How does a small protein grip a surface where charged and oily groups sit side by side? The target here, a rhodanese domain-containing protein from Candidatus Pelagibacterales, presents arginines that need polar partners next to leucine, valine and proline side chains that prefer to be covered. Our binder is a helical miniprotein of 94 residues. Every structure and outcome below comes from computation, not from experiment.

Target: MSEIFNIPSEKIKDFLNDNSNSVVLDVRTEEEWNGVGRPDAESLNSKTLFISLLLGPDRKKNENFVKEFLDKKISKKDNVLIICRSGVRSMAAAKLLQEQGYKNLINISDGFEGNPATGEGWKKSNLPCK

Starting binder: SRELRRFRERLKRELEELEREAKRRYPELEKFIDNVMEHLKYLVEDPYVTVEQLRKVESFLRELGEILARGPGAVSAEELEERIRRRVSEIYDQ

Each candidate is made from the baseline, the best design so far, and compared with it. Residues belong to the binder unless marked as the target's.

Q: Q53, in helix 3, only grazes target V88. Is the Q53->M variant predicted to bind more tightly than the baseline?

A: Yes, more tightly, and it becomes the baseline. M53 packs against target V88, probably because a flexible, nonpolar side chain covers valine better than a polar amide does.

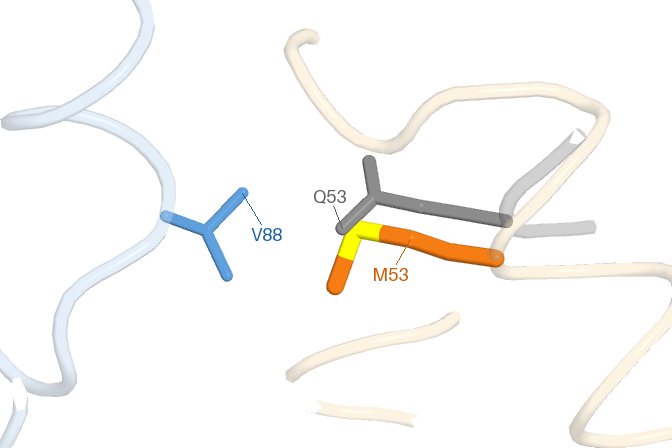
Q53->M beside target V88, with the old side chain gray, the new one orange and target residues blue. The close-ups each come from a single predicted structure, whose polar contacts are dashed; the discussion ignores those that don't recur across predictions.

Q: In helix 4, V88 rests on target P116 and A117, while Y92 covers both of those and target N115. Do V88->S and Y92->H leave predicted binding unchanged?

A: No, it falls sharply, and no reliable pose emerges. Both replacements are smaller and more polar, which may leave this target loop poorly covered, but their effects cannot be separated.

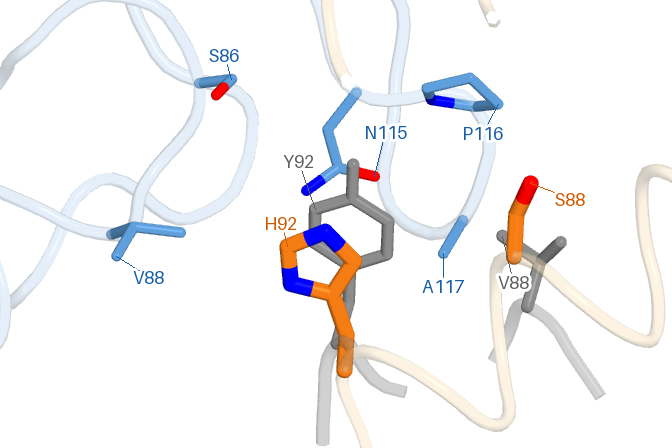
V88->S and Y92->H with target S86, V88, N115, P116 and A117.

Q: H39, in helix 2, lies against target N115 and P116. The terminal Q94 hydrogen-bonds to the backbone of target G87 and touches target M91. Are H39->A and Q94->R predicted to help or harm binding?

A: They harm it greatly. The complex cannot be modelled with confidence, so no contacts show which change is responsible.

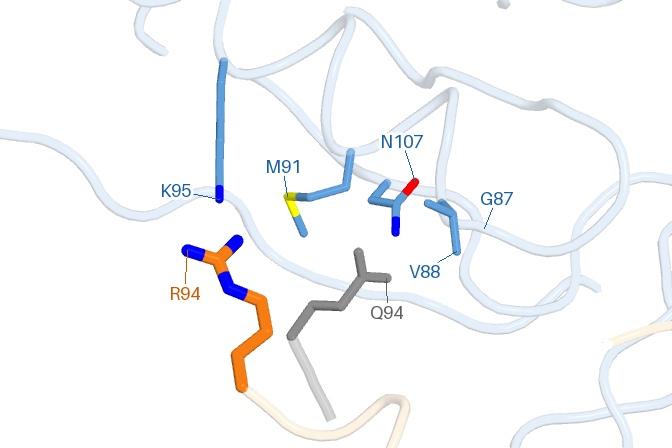
Q94->R with target G87, V88, M91, K95 and N107.

Q: In the loop after helix 2, D46 touches target V88, and Y48 nestles among target L53, L54, K61 and A92. Do D46->Y and Y48->W strengthen or weaken the modelled complex?

A: They weaken it severely, leaving no trustworthy pose. Two bulkier side chains may crowd the loop, which also gives up a negative charge near the target's arginines.

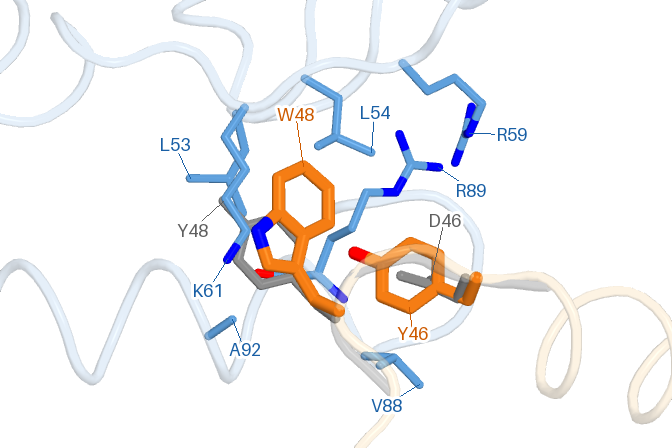
D46->Y and Y48->W laid onto the earlier design's pose, with target L53, L54, R59, K61, V88, R89 and A92.

Q: In helix 2, Y42 leans on target R85 and hydrogen-bonds to target R89, while L43 contacts target V88. With Y42->E and L43->D, is binding expected to be tighter than the baseline's?

A: No, about as tight, so the baseline stays. E42 forms salt bridges with target R59 and R85. D43 hydrogen-bonds to target S86 and still contacts target V88. Elsewhere, F32 and N35 take over target P116 from H39 and V88. The gains and losses may simply cancel.

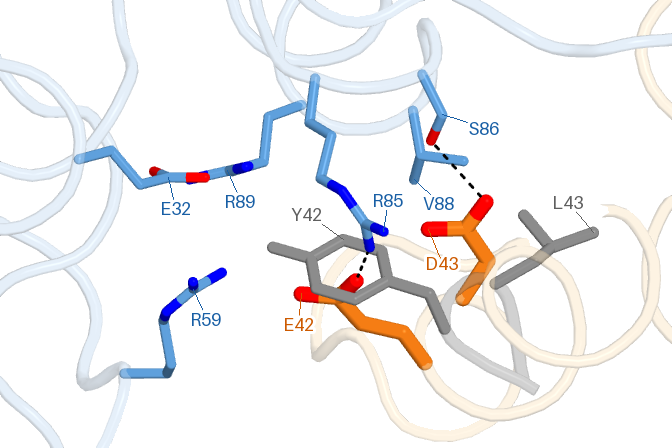
Y42->E and L43->D with target E32, R59, R85, S86, V88 and R89.

Q: Q94 reaches the backbone of target G87 and the side chain of target M91. Does Q94->A leave predicted binding unchanged?

A: No, it goes down. A94 loses both partners and merely brushes target T118. Glutamine's reach and hydrogen-bonding amide likely help secure this end of the binder.

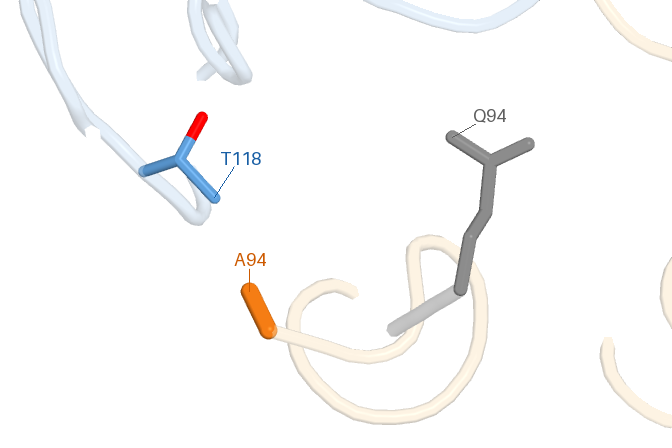
Q94->A near target T118, with the old binder laid onto the new pose.

Q: V36, in helix 2, skims target P116, and Y92 lies across target N115, P116 and A117. Do V36->L and Y92->F help or harm predicted binding?

A: They harm it badly. L36 still only skims the proline, F92 sits against target V88 instead of the loop, and the binder's V88 loses target P116. The tyrosine hydroxyl may help position the ring, though the larger residue at 36 could also be responsible.

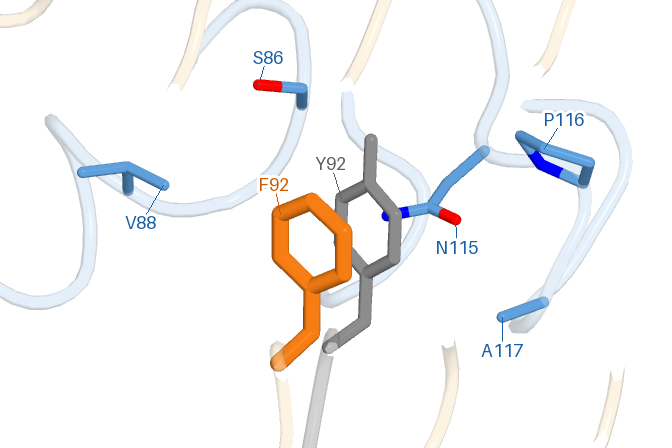
Y92->F with target S86, V88, N115, P116 and A117.

Q: H39 contacts target N115 and P116, and Y42 engages target R85 and R89. Are H39->W and Y42->W expected to strengthen or weaken the complex?

A: They weaken it greatly. W39 hydrogen-bonds to target S86 and W42 lies against target R59 and R89. However, Y92 loses target A117 and Q94 loses its bond to target G87, suggesting that the added bulk disturbs the fit farther away.

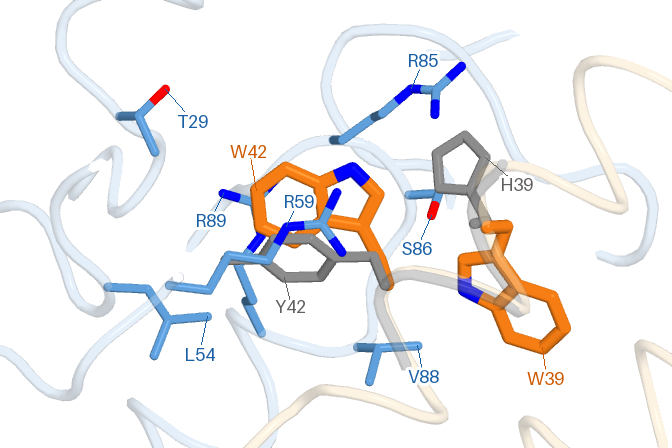
H39->W and Y42->W with target T29, L54, R59, R85, S86, V88 and R89, the old binder laid onto the new pose.

Q: Q94 sits against target G87 and M91. With Q94->R alone, is the binder predicted to hold more tightly than the baseline?

A: No, far less tightly. R94 finds no lasting partner. The binder's R85 gains a hydrogen bond to the backbone of target P116, but V88 and Y92 each lose contact with part of that loop. Arginine seems unable to stand in for the amide. This change could also account for the earlier loss alongside H39->A.

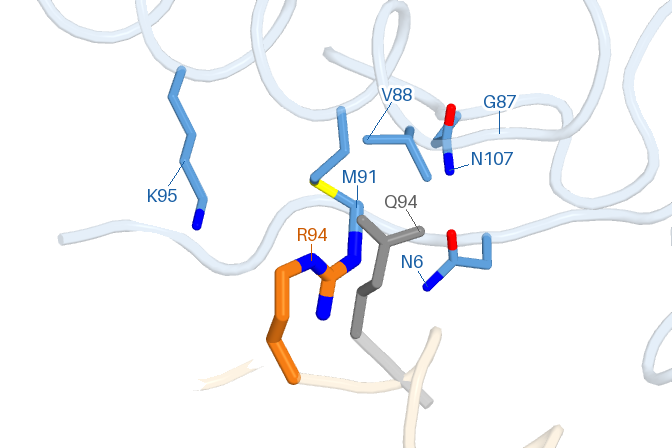
Q94->R with target N6, G87, V88, M91, K95 and N107.

Q: Y48 is surrounded by target L53, L54, K61 and A92. Does Y48->N leave computed binding unchanged?

A: No, it drops steeply, and the binder has no dependable placement. A short amide probably cannot replace a ring that covers leucines, an alanine and the hydrocarbon stem of a lysine.

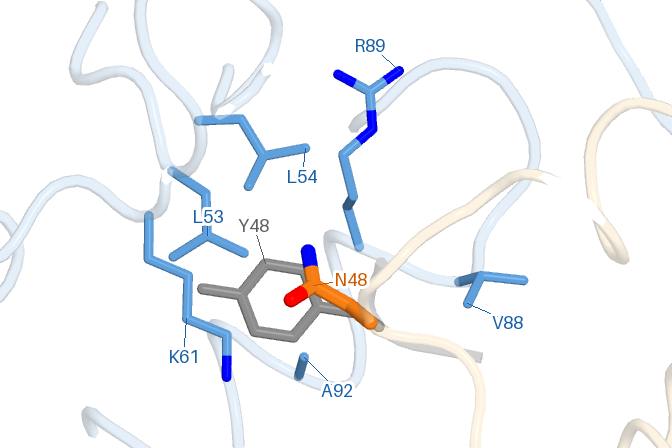
Y48->N laid onto the earlier design's pose, with target L53, L54, K61, V88, R89 and A92.

Q: Y92 spans target N115, P116 and A117. Is Y92->E predicted to help or harm?

A: It harms. E92 hydrogen-bonds to target N115, and the binder's R85 to the backbone of target P116. Meanwhile the ring's packing disappears, and H39, V88 and Q94 all lose contacts. The new polar bonds apparently do not repay those losses.

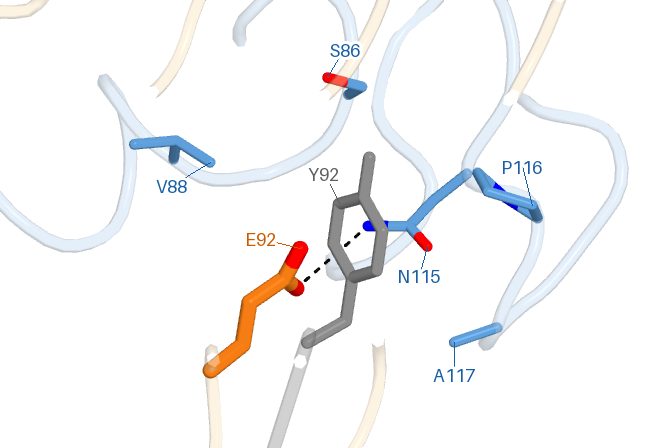
Y92->E with target S86, V88, N115, P116 and A117.

Q: The loop residue P47 rests on target L54, and Q94 meets target G87 and M91. Do P47->L and Q94->T strengthen or weaken the predicted complex?

A: They weaken it markedly, and no convincing pose remains. Losing proline may loosen the loop, and threonine may be too short to replace glutamine. Either could be enough.

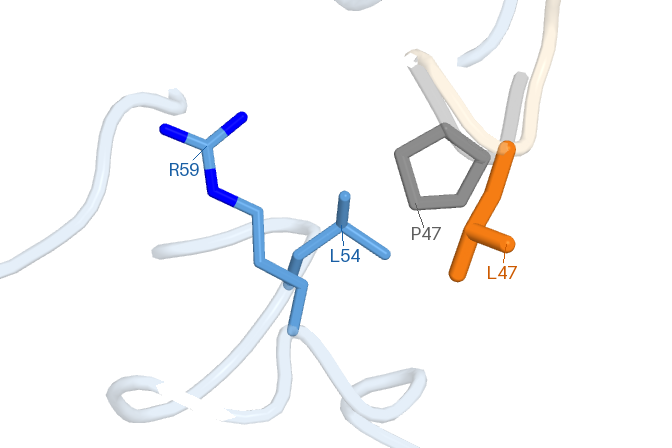
P47->L with target L54 and R59.

Q: N35, in helix 2, hardly reaches target P116, and D46 touches target V88. Is the candidate with N35->L and D46->E predicted to bind more tightly than the baseline?

A: Yes, more tightly, and both changes join Q53->M in the baseline. E46 forms salt bridges with target R59 and R89 and packs against target V88 and R89, while L35 makes no persistent contact. Glutamate's extra methylene plausibly brings the charge within reach of both arginines. Leucine could also stabilize the helix, so the credit stays with the pair.

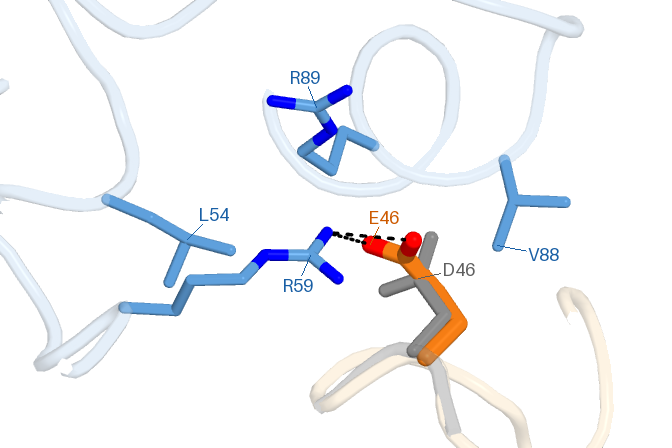
D46->E with target L54, R59, V88 and R89.

Q: Y48 fits among target L53, L54, K61 and A92, and the binder's V88 lies on target P116 and A117. Do Y48->H and V88->L leave predicted binding unchanged?

A: No, it falls heavily, with no credible pose. Histidine's smaller, more polar ring may suit that patch poorly, as asparagine seemed to, but the leucine's share is unknown.

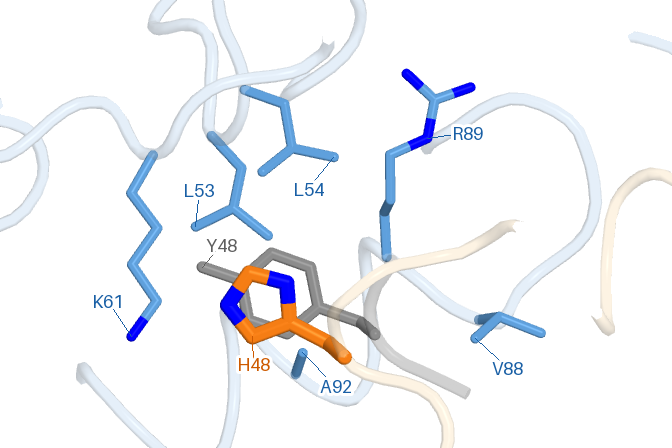
Y48->H with target L53, L54, K61, V88, R89 and A92.

Q: E46 pairs with target R59 and R89 and touches target V88. Does E46->Y help or harm modelled binding?

A: It harms it severely, and the binder has no well-defined position. Tyrosine removes the charge and adds bulk. Because this change comes alone, it is good evidence that the position prefers an acid to this large ring.

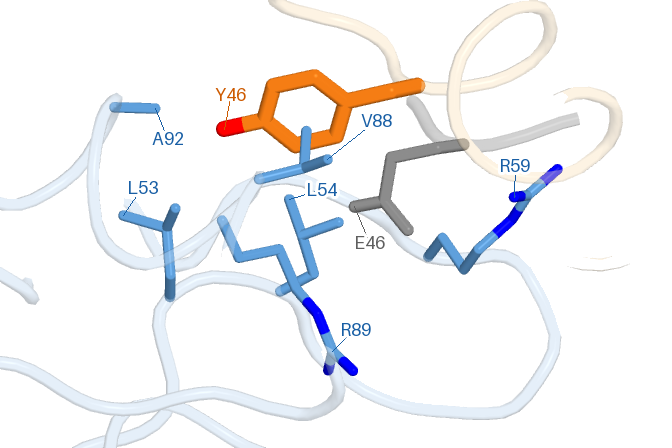
E46->Y with target L53, L54, R59, V88, R89 and A92.

Q: Y42 now hydrogen-bonds to target R59 and leans on target R85, while the loop residue V49 grazes target V88. Are Y42->E and V49->I predicted to strengthen or weaken the complex?

A: They weaken it. E42 makes salt bridges with target R59, R85 and R89, and I49 has no stable contact. Target P116 passes from V88 and Y92 to L35 and V36. The contacts do not clearly explain the decline, but neither candidate with E42 improves on its baseline despite the salt bridges.

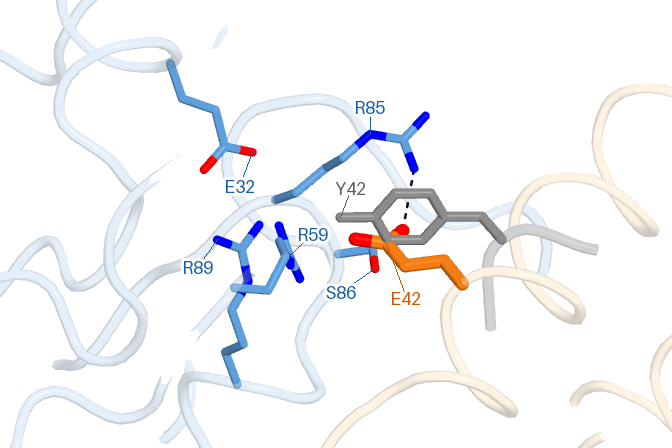
Y42->E with target E32, R59, R85, S86 and R89.

Q: V49 only brushes target V88, as S89 in helix 4 does target A117. With V49->W and S89->M, is predicted binding tighter than the baseline's?

A: No, it is much weaker. M89 packs against target A117 and L35 reaches target P116, but W49 adds no real contact. Y42 loses its bond to target R59, E46 its salt bridge with target R89, and V88 its hold on target P116. The extra bulk may shift the binder away from its polar partners.

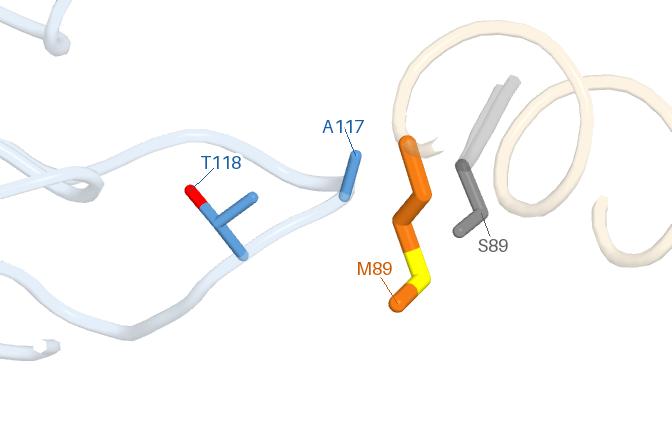
S89->M with target A117 and T118.

Q: H39 lies against target N115 and P116, and V49 sits at the fringe of target V88. Do H39->A and V49->A leave predicted binding unchanged?

A: No, it rises greatly, and this candidate becomes the baseline. A39 keeps contact with target N115, and A49 still just grazes target V88. F32, L35 and V36 now gather on target P116, which V88 and Y92 release; Y92 also leaves target N115. Smaller side chains may let helix 2 settle closer, although neither change is tested alone.

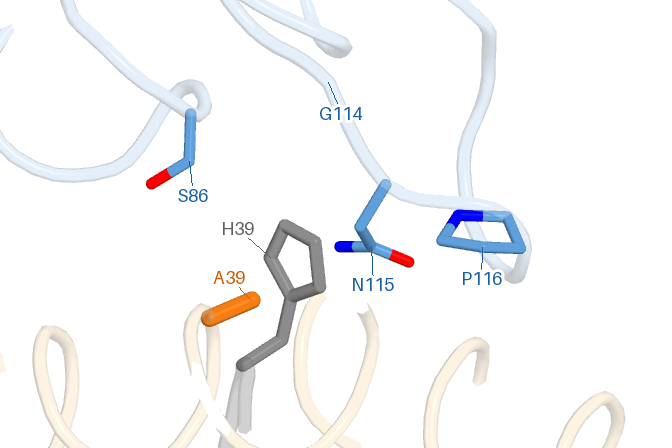
H39->A with target S86, G114, N115 and P116.

Q: S89 lightly touches target A117 and T118, and Y92 now packs against target V88 and T118. Are S89->A and Y92->L expected to help or harm binding?

A: They harm it greatly. A89 and L92 only skim target A117 and N115, respectively. L43 gains contact with target V88, but F32, A39 and Y42 lose interactions. Leucine may lack tyrosine's reach, though the serine's removal could contribute.

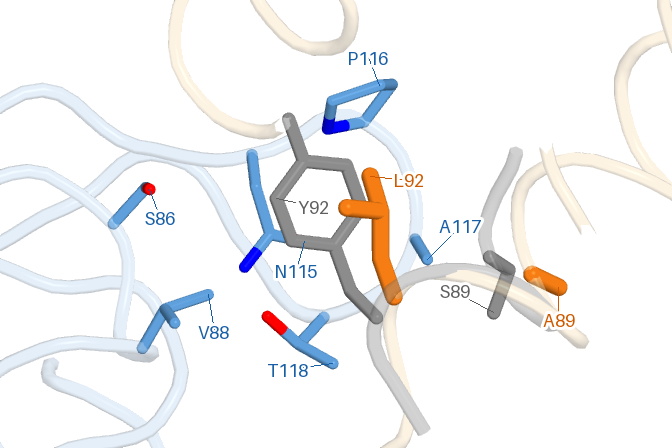
S89->A and Y92->L with target S86, V88, N115, P116, A117 and T118.

The best design overall carries N35->L, H39->A, D46->E, V49->A and Q53->M. It is predicted to bind far better than the starting binder, with a confidently modelled interface.

Final binder: SRELRRFRERLKRELEELEREAKRRYPELEKFIDLVMEALKYLVEEPYATVEMLRKVESFLRELGEILARGPGAVSAEELEERIRRRVSEIYDQ

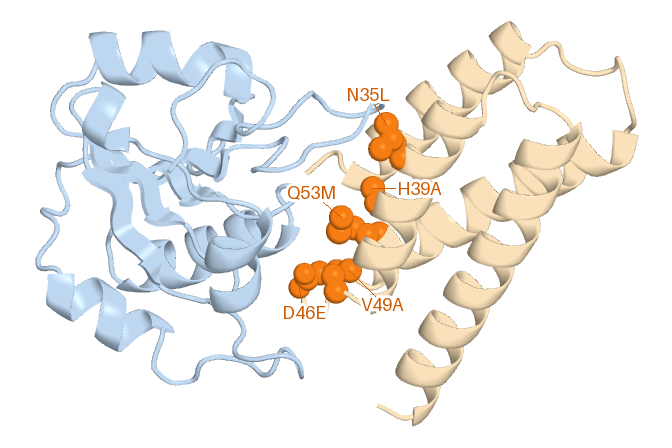
The final complex, with the target pale blue, the binder pale orange and the side chains that differ from the start as orange spheres.

What does this target want? At its arginines, the predictions favor acids with enough reach and a tyrosine among them. E38 pairs with target R85, E46 pairs with target R59 and R89, and Y42 hydrogen-bonds to target E32, R59 and R89.

Over the nonpolar patches, they favor the Y48 ring and neighboring P47 on the target's leucines, M53 and Y92 on target V88, and F32, L35 and V36 around target P116. The binder's V88 covers target A117, and glutamine at 94 supplies the amide that meets the backbone of target G87. Alanines at 39 and 49 are favored as a pair.

The clearest things to avoid, each predicted to weaken binding by itself, are tyrosine at 46, asparagine at 48, glutamate at 92, and alanine or arginine at 94. Paired changes also warn against tryptophan at 39, 42, 48 or 49. The predictions favor a new contact only when it suits the fit of the whole interface.